Reading mutations in a minibinder for a plasmid stabilization protein

The target is a plasmid stabilization system protein from Planctomycetia: MGLQLRILPRAEHDAQAINDYLYQRTAEGAQRWWLAFEAAVALAAELPQACGLAPEGEATPFEVRQFLFKTRRGRTYRGLFVTVGDELRVLRVRGPGQPPLSEDELA

The starting binder has 79 residues: QSAVLELFRRFLAELEALSAELDEDDDDFEVEPPEDDTDYSEETIIAAYRLAMSERGSSRARVTIRYAAALLRRFLRRQ

Computed backbone of the complex, before any changes:
Amino acid sequence: MGLQLRILPRAEHDAQAINDYLYQRTAEGAQRWWLAFEAAVALAAELPQACGLAPEGEATPFEVRQFLFKTRRGRTYRGLFVTVGDELRVLRVRGPGQPPLSEDELA
Amino acid sequence: QSAVLELFRRFLAELEALSAELDEDDDDFEVEPPEDDTDYSEETIIAAYRLAMSERGSSRARVTIRYAAALLRRFLRRQ
């Protein structure tokens, strides 16, 4: 029973920026990253309760979860999401080593 | 022993066998399950297993089967 996926504007921008950065190094690396992102978000929409709580949620009044993904040779990226009704809403996509976001950076 | 735990061990063995059949694909990415204290239910495990079985033979099978197996291994380790 999968949720309807909604990638919010900030998350869309985050993902595009990461992809553009990787593309400047190799087109193949950017393509592999995008496939990983798509697979991770699809799994999160199918199995949202299998995803862990994001540390960002500790500073907010609502439950924020995360999905984790990487290319085989890469570092781990995080997608931050909430569930609202039958929708999975991706709020942000974070690169490796980035500190937790403040509440206003999630909205 | 618990009948649910025995069932889940059988699920895991099946998923590992299916994963072995996918040895020719060059999988350059992974979706990682949570590392530690995520408290997911038996219903979540069953849903992950069903999803993996429904995607057999699809282009996504490798990722989904590996993800479900990883969830099962973590669940069983915590028992």

The site on the target spans a helical surface from Arg32 to Ala50, a loop from Cys51 to Leu53, and a strand from Leu68 to Thr71, with a few neighbouring loop residues. All structures and binding effects here come from computation rather than measurement. Each mutant is made from the working design, the best binder so far, and compared with it.

1. Problem: We need a binder at least as good as the starting one. Is changing aspartate 27 to asparagine, phenylalanine 29 to arginine, proline 33 to serine and threonine 44 to arginine predicted to clear that bar? Solution: No, it falls far short, with no reliable placement on the target. Binder Phe29 originally rests against target Leu35, Ala36 and Ala39, and Thr44 against target Ala50. Arginine probably suits neither nonpolar spot, though no mutation is tested alone.

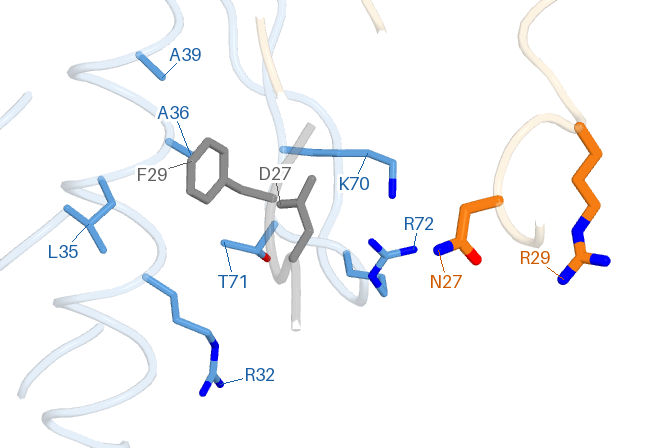
Phenylalanine 29 to arginine and aspartate 27 to asparagine are overlaid on the earlier pose near target Leu35, Ala36 and Ala39, with old side chains gray, new ones orange and target residues blue. The close-ups each come from a single predicted structure, whose polar contacts are dashed; the text goes by what most predictions agree on, which may be fewer bonds.

2. Problem: With valine 31 to asparagine and glutamate 32 to arginine, is predicted binding retained, improved or reduced? Solution: Reduced. Binder Asn31 keeps valine's contacts with target Ala40 and Leu43, but brings a polar amide to them. Binder Arg32 loses glutamate's hydrogen bonds to target Thr76 and the Leu68 backbone, along with its contact with target Lys70, whose positive charge may repel arginine.

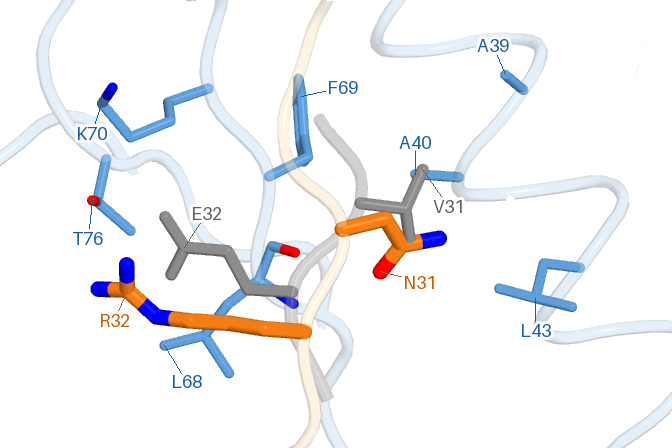
Valine 31 to asparagine and glutamate 32 to arginine appear with target Ala40, Leu43, Leu68 and Lys70.

3. Problem: Does alanine 61 to leucine cost any predicted binding? Solution: Yes, binding is lost. Neither side chain makes lasting contact with the target, so the interface offers no explanation. The larger leucine may crowd the binder's own third helix.

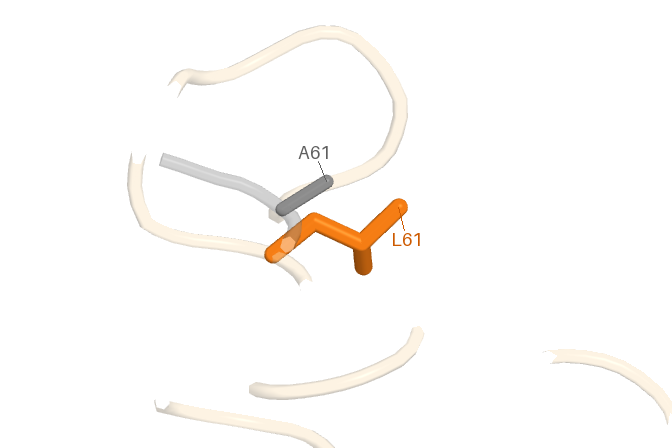
Alanine 61 to leucine is shown, with no target residue near enough to draw.

4. Problem: Do glutamate 30 to arginine and valine 63 to alanine together hurt or help predicted binding? Solution: Neither. Binder Arg30 keeps the backbone hydrogen bond to target Lys70, which may be why the charge reversal is tolerated. Binder Val63 only grazes target Leu43, so alanine gives up little.

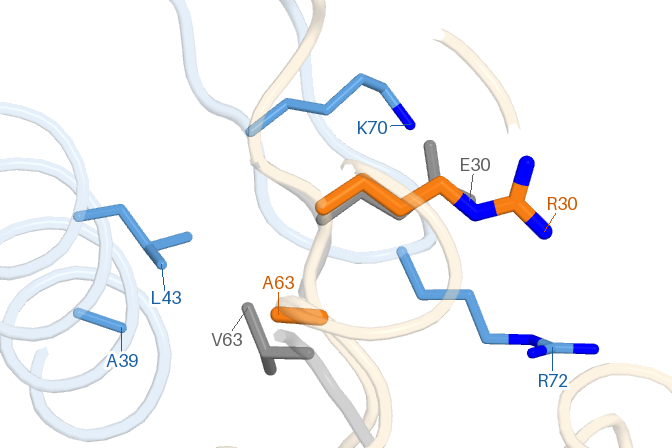
Glutamate 30 to arginine and valine 63 to alanine appear with target Leu43 and Lys70.

5. Problem: Is the binder expected to bind better or worse after threonine 38 to tyrosine and tyrosine 67 to isoleucine? Solution: Much worse. Binder Tyr38 reaches target Leu53, where threonine only brushed Gly52. However, binder Tyr67 covers target Leu43 and Leu47, and the shorter isoleucine scarcely reaches Leu43. Binder Leu71 also leaves target Ala50. Poorer nonpolar coverage is a plausible cause.

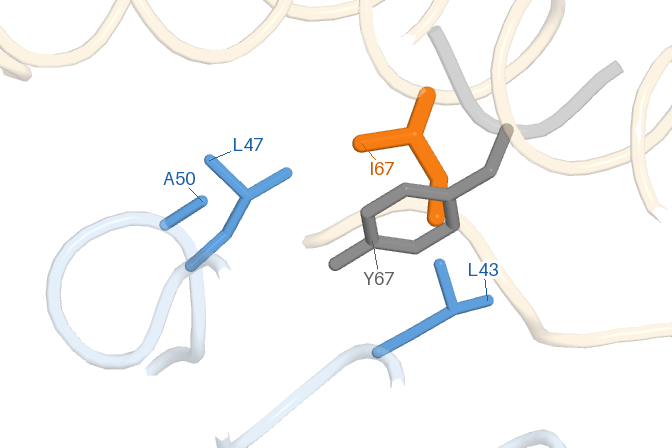
Tyrosine 67 to isoleucine appears with target Leu43, Leu47 and Ala50.

6. Problem: Is a mutant with serine 19 to aspartate, valine 31 to proline, threonine 38 to proline and alanine 47 to glutamine predicted to at least match the working design? Solution: No, it falls far below. Binder Pro31 keeps target Leu43 but loses Ala40, and Pro38 gives up a faint touch on target Gly52. Contacts at binder positions 19 and 47 stay negligible. Proline lacks a backbone NH and may distort the binder's strand or loop.

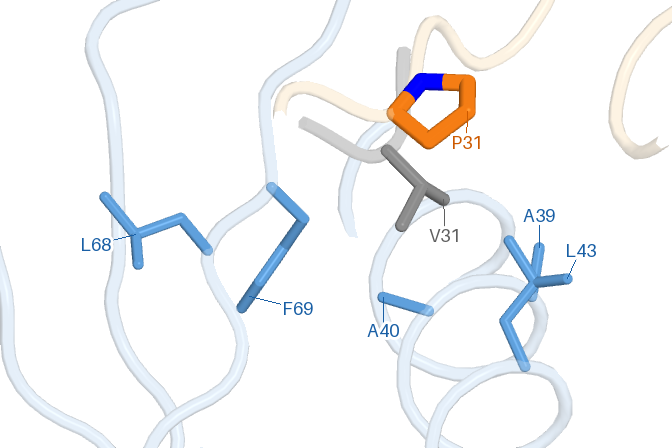
Valine 31 to proline appears with target Ala40 and Leu43.

7. Problem: Do glutamate 30 to tyrosine, proline 33 to serine, threonine 44 to histidine and leucine 51 to isoleucine retain, raise or lower predicted binding? Solution: They lower it sharply, leaving no trustworthy complex to inspect. In the working design, binder Thr44 meets target Ala50, and Leu51 lies across target Glu46 and Leu47. A bulky ring and different branching may spoil this helix's fit, but the other mutations could equally be responsible.

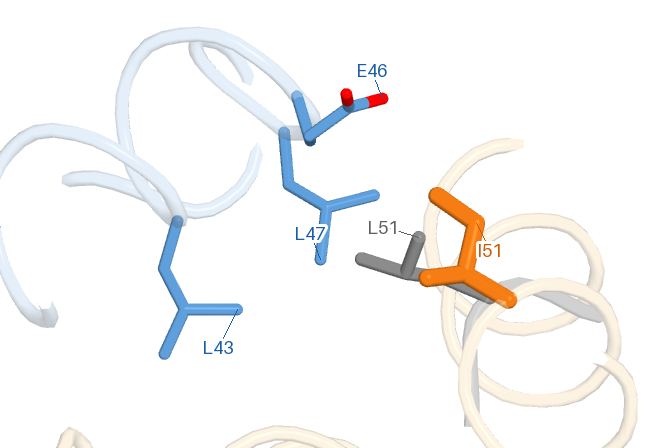
Leucine 51 to isoleucine is overlaid on the earlier pose beside target Glu46 and Leu47.

8. Problem: Do aspartate 26 to glycine and aspartate 37 to asparagine carry a predicted cost in binding? Solution: No, they bring a gain, and this mutant becomes the working design. Neither loop position holds a steady target contact before or after, although binder Thr38 replaces Pro34 against target Gly52. The contacts explain little; removing negative charge may help these acidic binder loops settle.

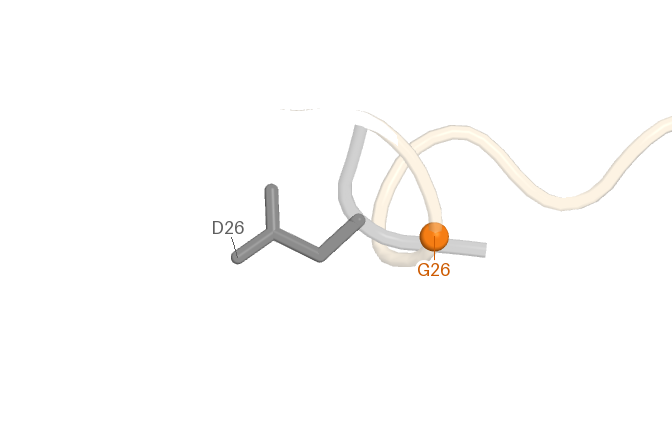
Aspartate 26 to glycine is shown, with no target residue within drawing range.

9. Problem: Are glutamate 30 to aspartate and leucine 71 to phenylalanine predicted to hurt or help? Solution: They hurt badly. In the working design, binder Glu30 now forms a salt bridge with target Lys70; the shorter aspartate keeps only the backbone bond. Binder Phe71 still meets target Ala50, but binder Ala48 and Thr64 lose target Leu47 and Leu43, respectively. The larger ring may displace the helices, though the two effects cannot be separated.

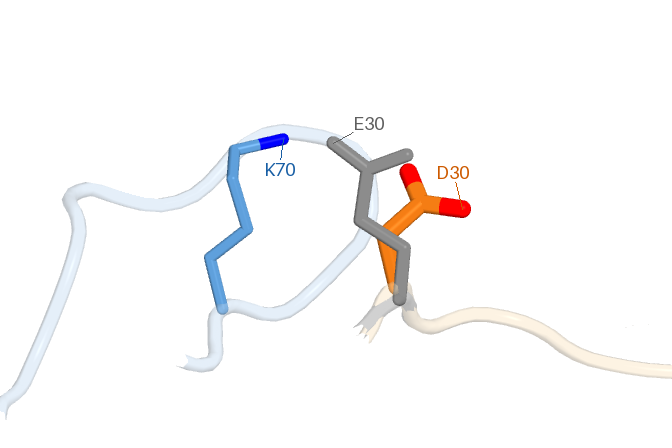
Glutamate 30 to aspartate appears with target Lys70.

10. Problem: Would modelled binding be better or worse after threonine 38 to valine? Solution: Better, and the working design takes on this mutation. Binder Thr38 sits against target Gly52, whereas valine nestles against target Ala50 and Cys51. Trading a hydroxyl for a methyl at nearly the same size probably suits this small nonpolar surface. Binder Glu35 also gains a hydrogen bond to target Gln66.

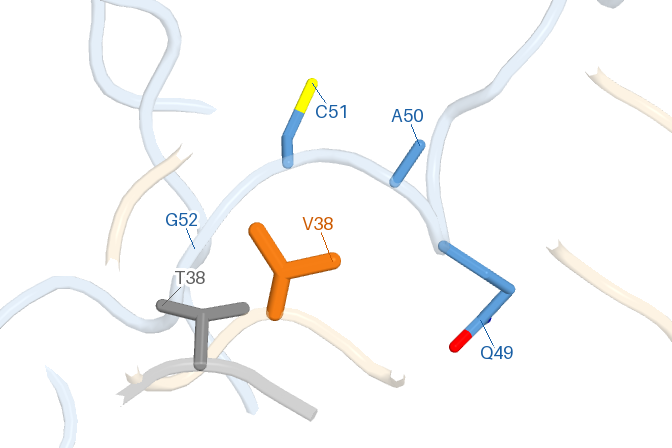
Threonine 38 to valine appears with target Ala50, Cys51 and Gly52.

11. Problem: Are aspartate 23 to alanine and alanine 47 to glutamine expected to leave the binder at least as good? Solution: Yes, about equal, so the working design stands. Binder position 23 stays off the target, and Gln47, like alanine, only skims target Leu47.

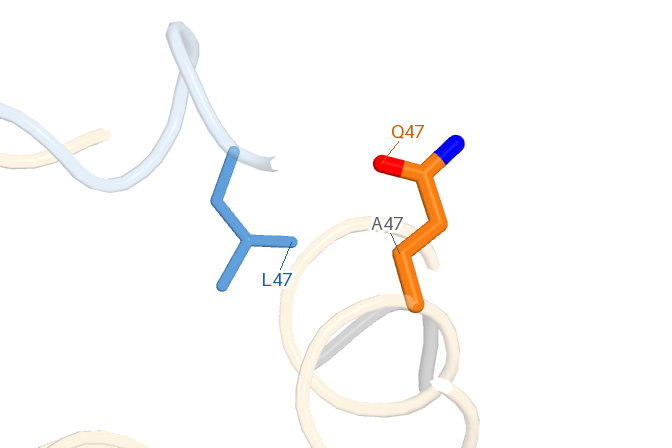
Alanine 47 to glutamine appears with target Leu47.

12. Problem: Does arginine 60 to asparagine keep, exceed or fall short of the working design's predicted binding? Solution: It keeps it, and is not carried forward. Binder Arg60 grazes target Glu46, while asparagine grazes target Ala39, Ala42 and Leu43. Such light contacts appear to matter little.

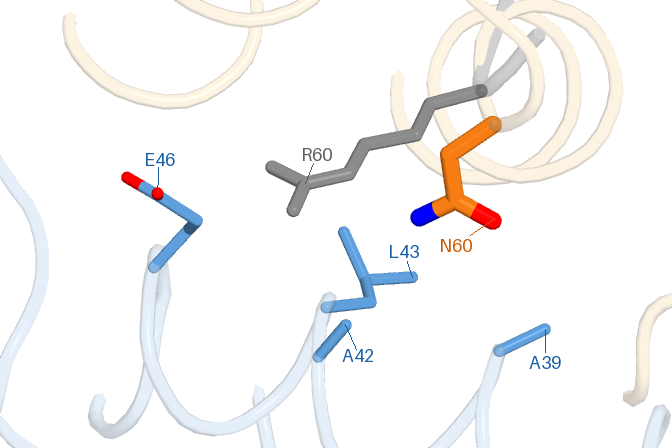
Arginine 60 to asparagine appears with target Ala39, Ala42, Leu43 and Glu46.

13. Problem: Is any predicted binding lost with glutamate 32 to leucine, glutamate 35 to leucine, tyrosine 40 to leucine and alanine 47 to arginine? Solution: No, binding improves, giving a new working design. Binder Leu32 gives up the hydrogen bond to target Thr76, but lies against Leu68, Lys70 and Thr76 and bonds to the Leu68 backbone. Binder Leu40 reaches target Ala50, where tyrosine had no steady contact. Binder Arg47 forms a salt bridge with target Glu46, hydrogen bonds to the Met1 and Glu46 backbones, and leans on Leu47. Binder Leu35 drops glutamate's contacts, including target Gln66. Added nonpolar contact and charge pairing probably outweigh the losses, but no single mutation can be credited.

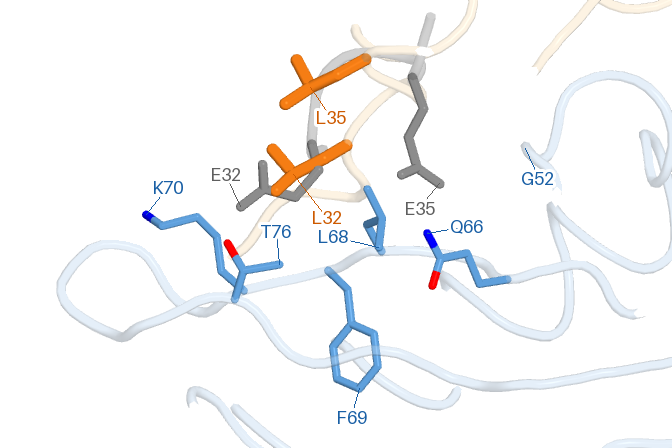
Glutamate 32 to leucine and glutamate 35 to leucine appear with target Gln66, Leu68, Lys70 and Thr76.

14. Problem: Do glutamate 30 to aspartate, proline 33 to phenylalanine, proline 34 to valine and alanine 48 to lysine help or hurt modelled binding? Solution: They hurt greatly, and no dependable binding arrangement emerges. Binder Glu30 pairs with target Lys70 beforehand, and Ala48 fits against target Leu47, where lysine may be too large and polar. The prolines make only slight contact, but may shape the binder's loop.

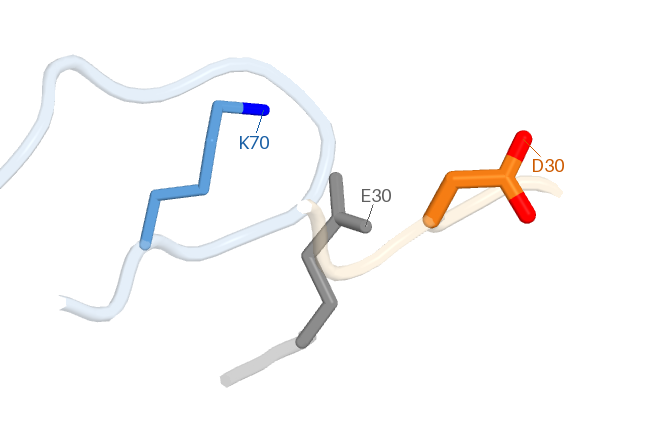
Glutamate 30 to aspartate is overlaid on the earlier pose beside target Lys70.

15. Problem: Is binding predicted to be better or worse after leucine 40 to lysine, arginine 47 to glutamine, leucine 51 to methionine and tyrosine 67 to methionine? Solution: Far worse, with the binder's placement uncertain. The original residues together cover target Leu43, Glu46, Leu47 and Ala50. Glutamine cannot form a salt bridge, lysine brings charge to a nonpolar spot, and flexible methionines may fit less snugly. Any of these could contribute.

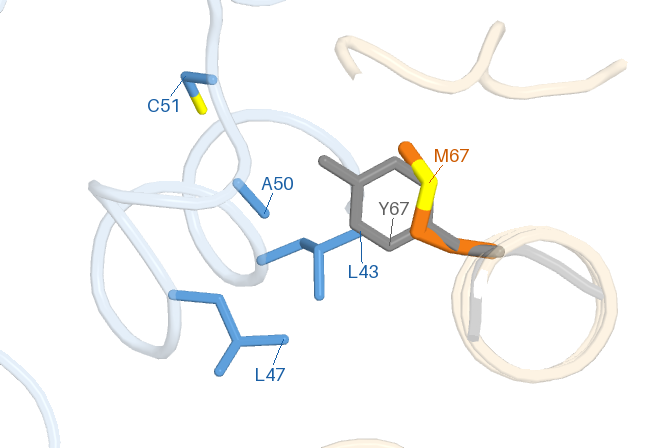
Tyrosine 67 to methionine appears with target Leu43, Leu47 and Ala50.

16. Problem: Does glutamate 30 to asparagine meet the working design's standard of predicted binding? Solution: Yes, it matches it without replacing it. Binder Asn30 loses both the salt bridge and the backbone bond to target Lys70. The strand seems to shift, with binder Phe29 moving toward target Arg32, and Val31 reaching target Thr71 and Arg72. These contacts may compensate, so the salt bridge looks dispensable.

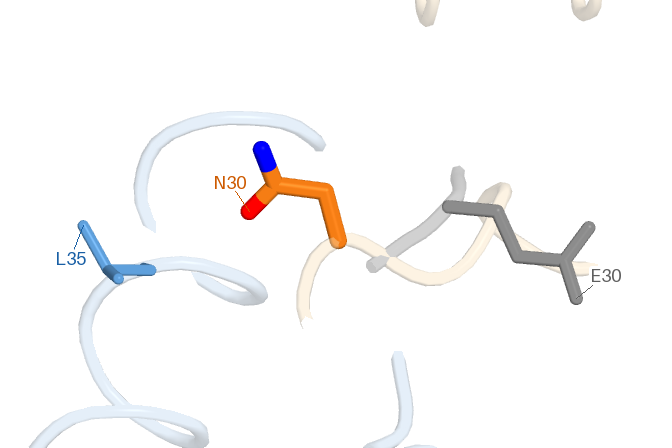
Glutamate 30 to asparagine appears with target Leu35, with the old binder overlaid on the new pose.

17. Problem: Do phenylalanine 29 to valine, glutamate 30 to lysine, asparagine 37 to threonine and arginine 47 to lysine preserve, improve or weaken predicted binding? Solution: They weaken it severely, yielding no credible complex. Valine offers less surface than binder Phe29 does to target Leu35, Ala36 and Ala39. Binder Lys30 could repel target Lys70, threonine may disturb Asn37's backbone bond to target Leu53, and Lys47 may not reproduce arginine's hydrogen bonds. The cause remains unresolved.

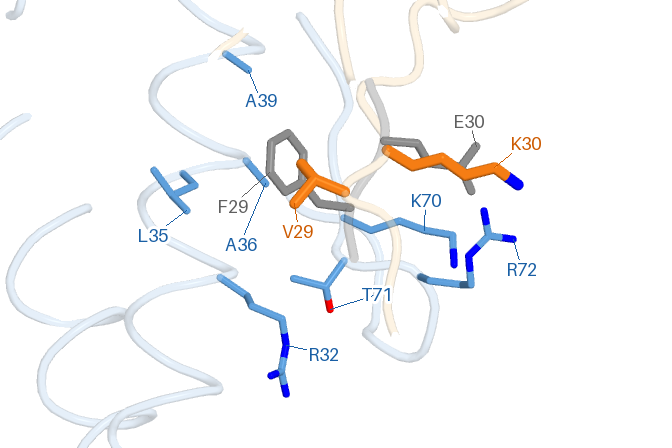
Phenylalanine 29 to valine and glutamate 30 to lysine appear with target Leu35, Ala36, Ala39 and Lys70.

The best design overall is mutant 13, which also carries the mutations of mutants 8 and 10 and is predicted to bind far better than the start: QSAVLELFRRFLAELEALSAELDEDGDDFEVLPPLDNVDLSEETIIRAYRLAMSERGSSRARVTIRYAAALLRRFLRRQ

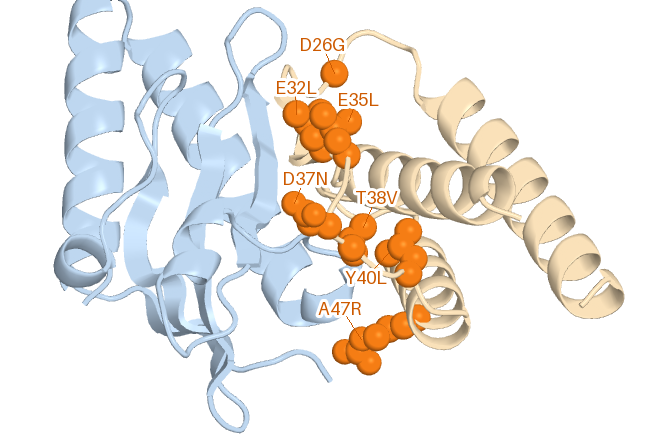
The final complex shows the target in pale blue, the binder in pale orange and side chains that differ from the start as orange spheres.

The predictions favor a binder strand that hydrogen bonds to the target backbone at Leu68, Lys70 and Arg72. On that strand, they favor aromatic Phe29 against target Leu35, Ala36 and Ala39, nonpolar Val31 against target Ala40 and Leu43, and Leu32 against target Leu68. Binder position 30 tolerates some variety, although both mutants carrying aspartate there fare badly.

In the following loop, small nonpolar Val38 has the clearest individual support, joining binder Leu40 at target Ala50, while Asn37 bonds to the target Leu53 backbone. Binder Thr44, Ala48, Leu51, Thr64, Tyr67 and Leu71 cover the patch formed by target Leu43, Leu47 and Ala50, with binder Arg47 pairing with target Glu46 at its edge.

The predictions disfavor leucine at binder position 61. Less certainly, because the mutations come in groups, they argue against replacing Phe29, Pro33 or Tyr67, putting proline at 31, or placing bulky or charged side chains at 44 and 48.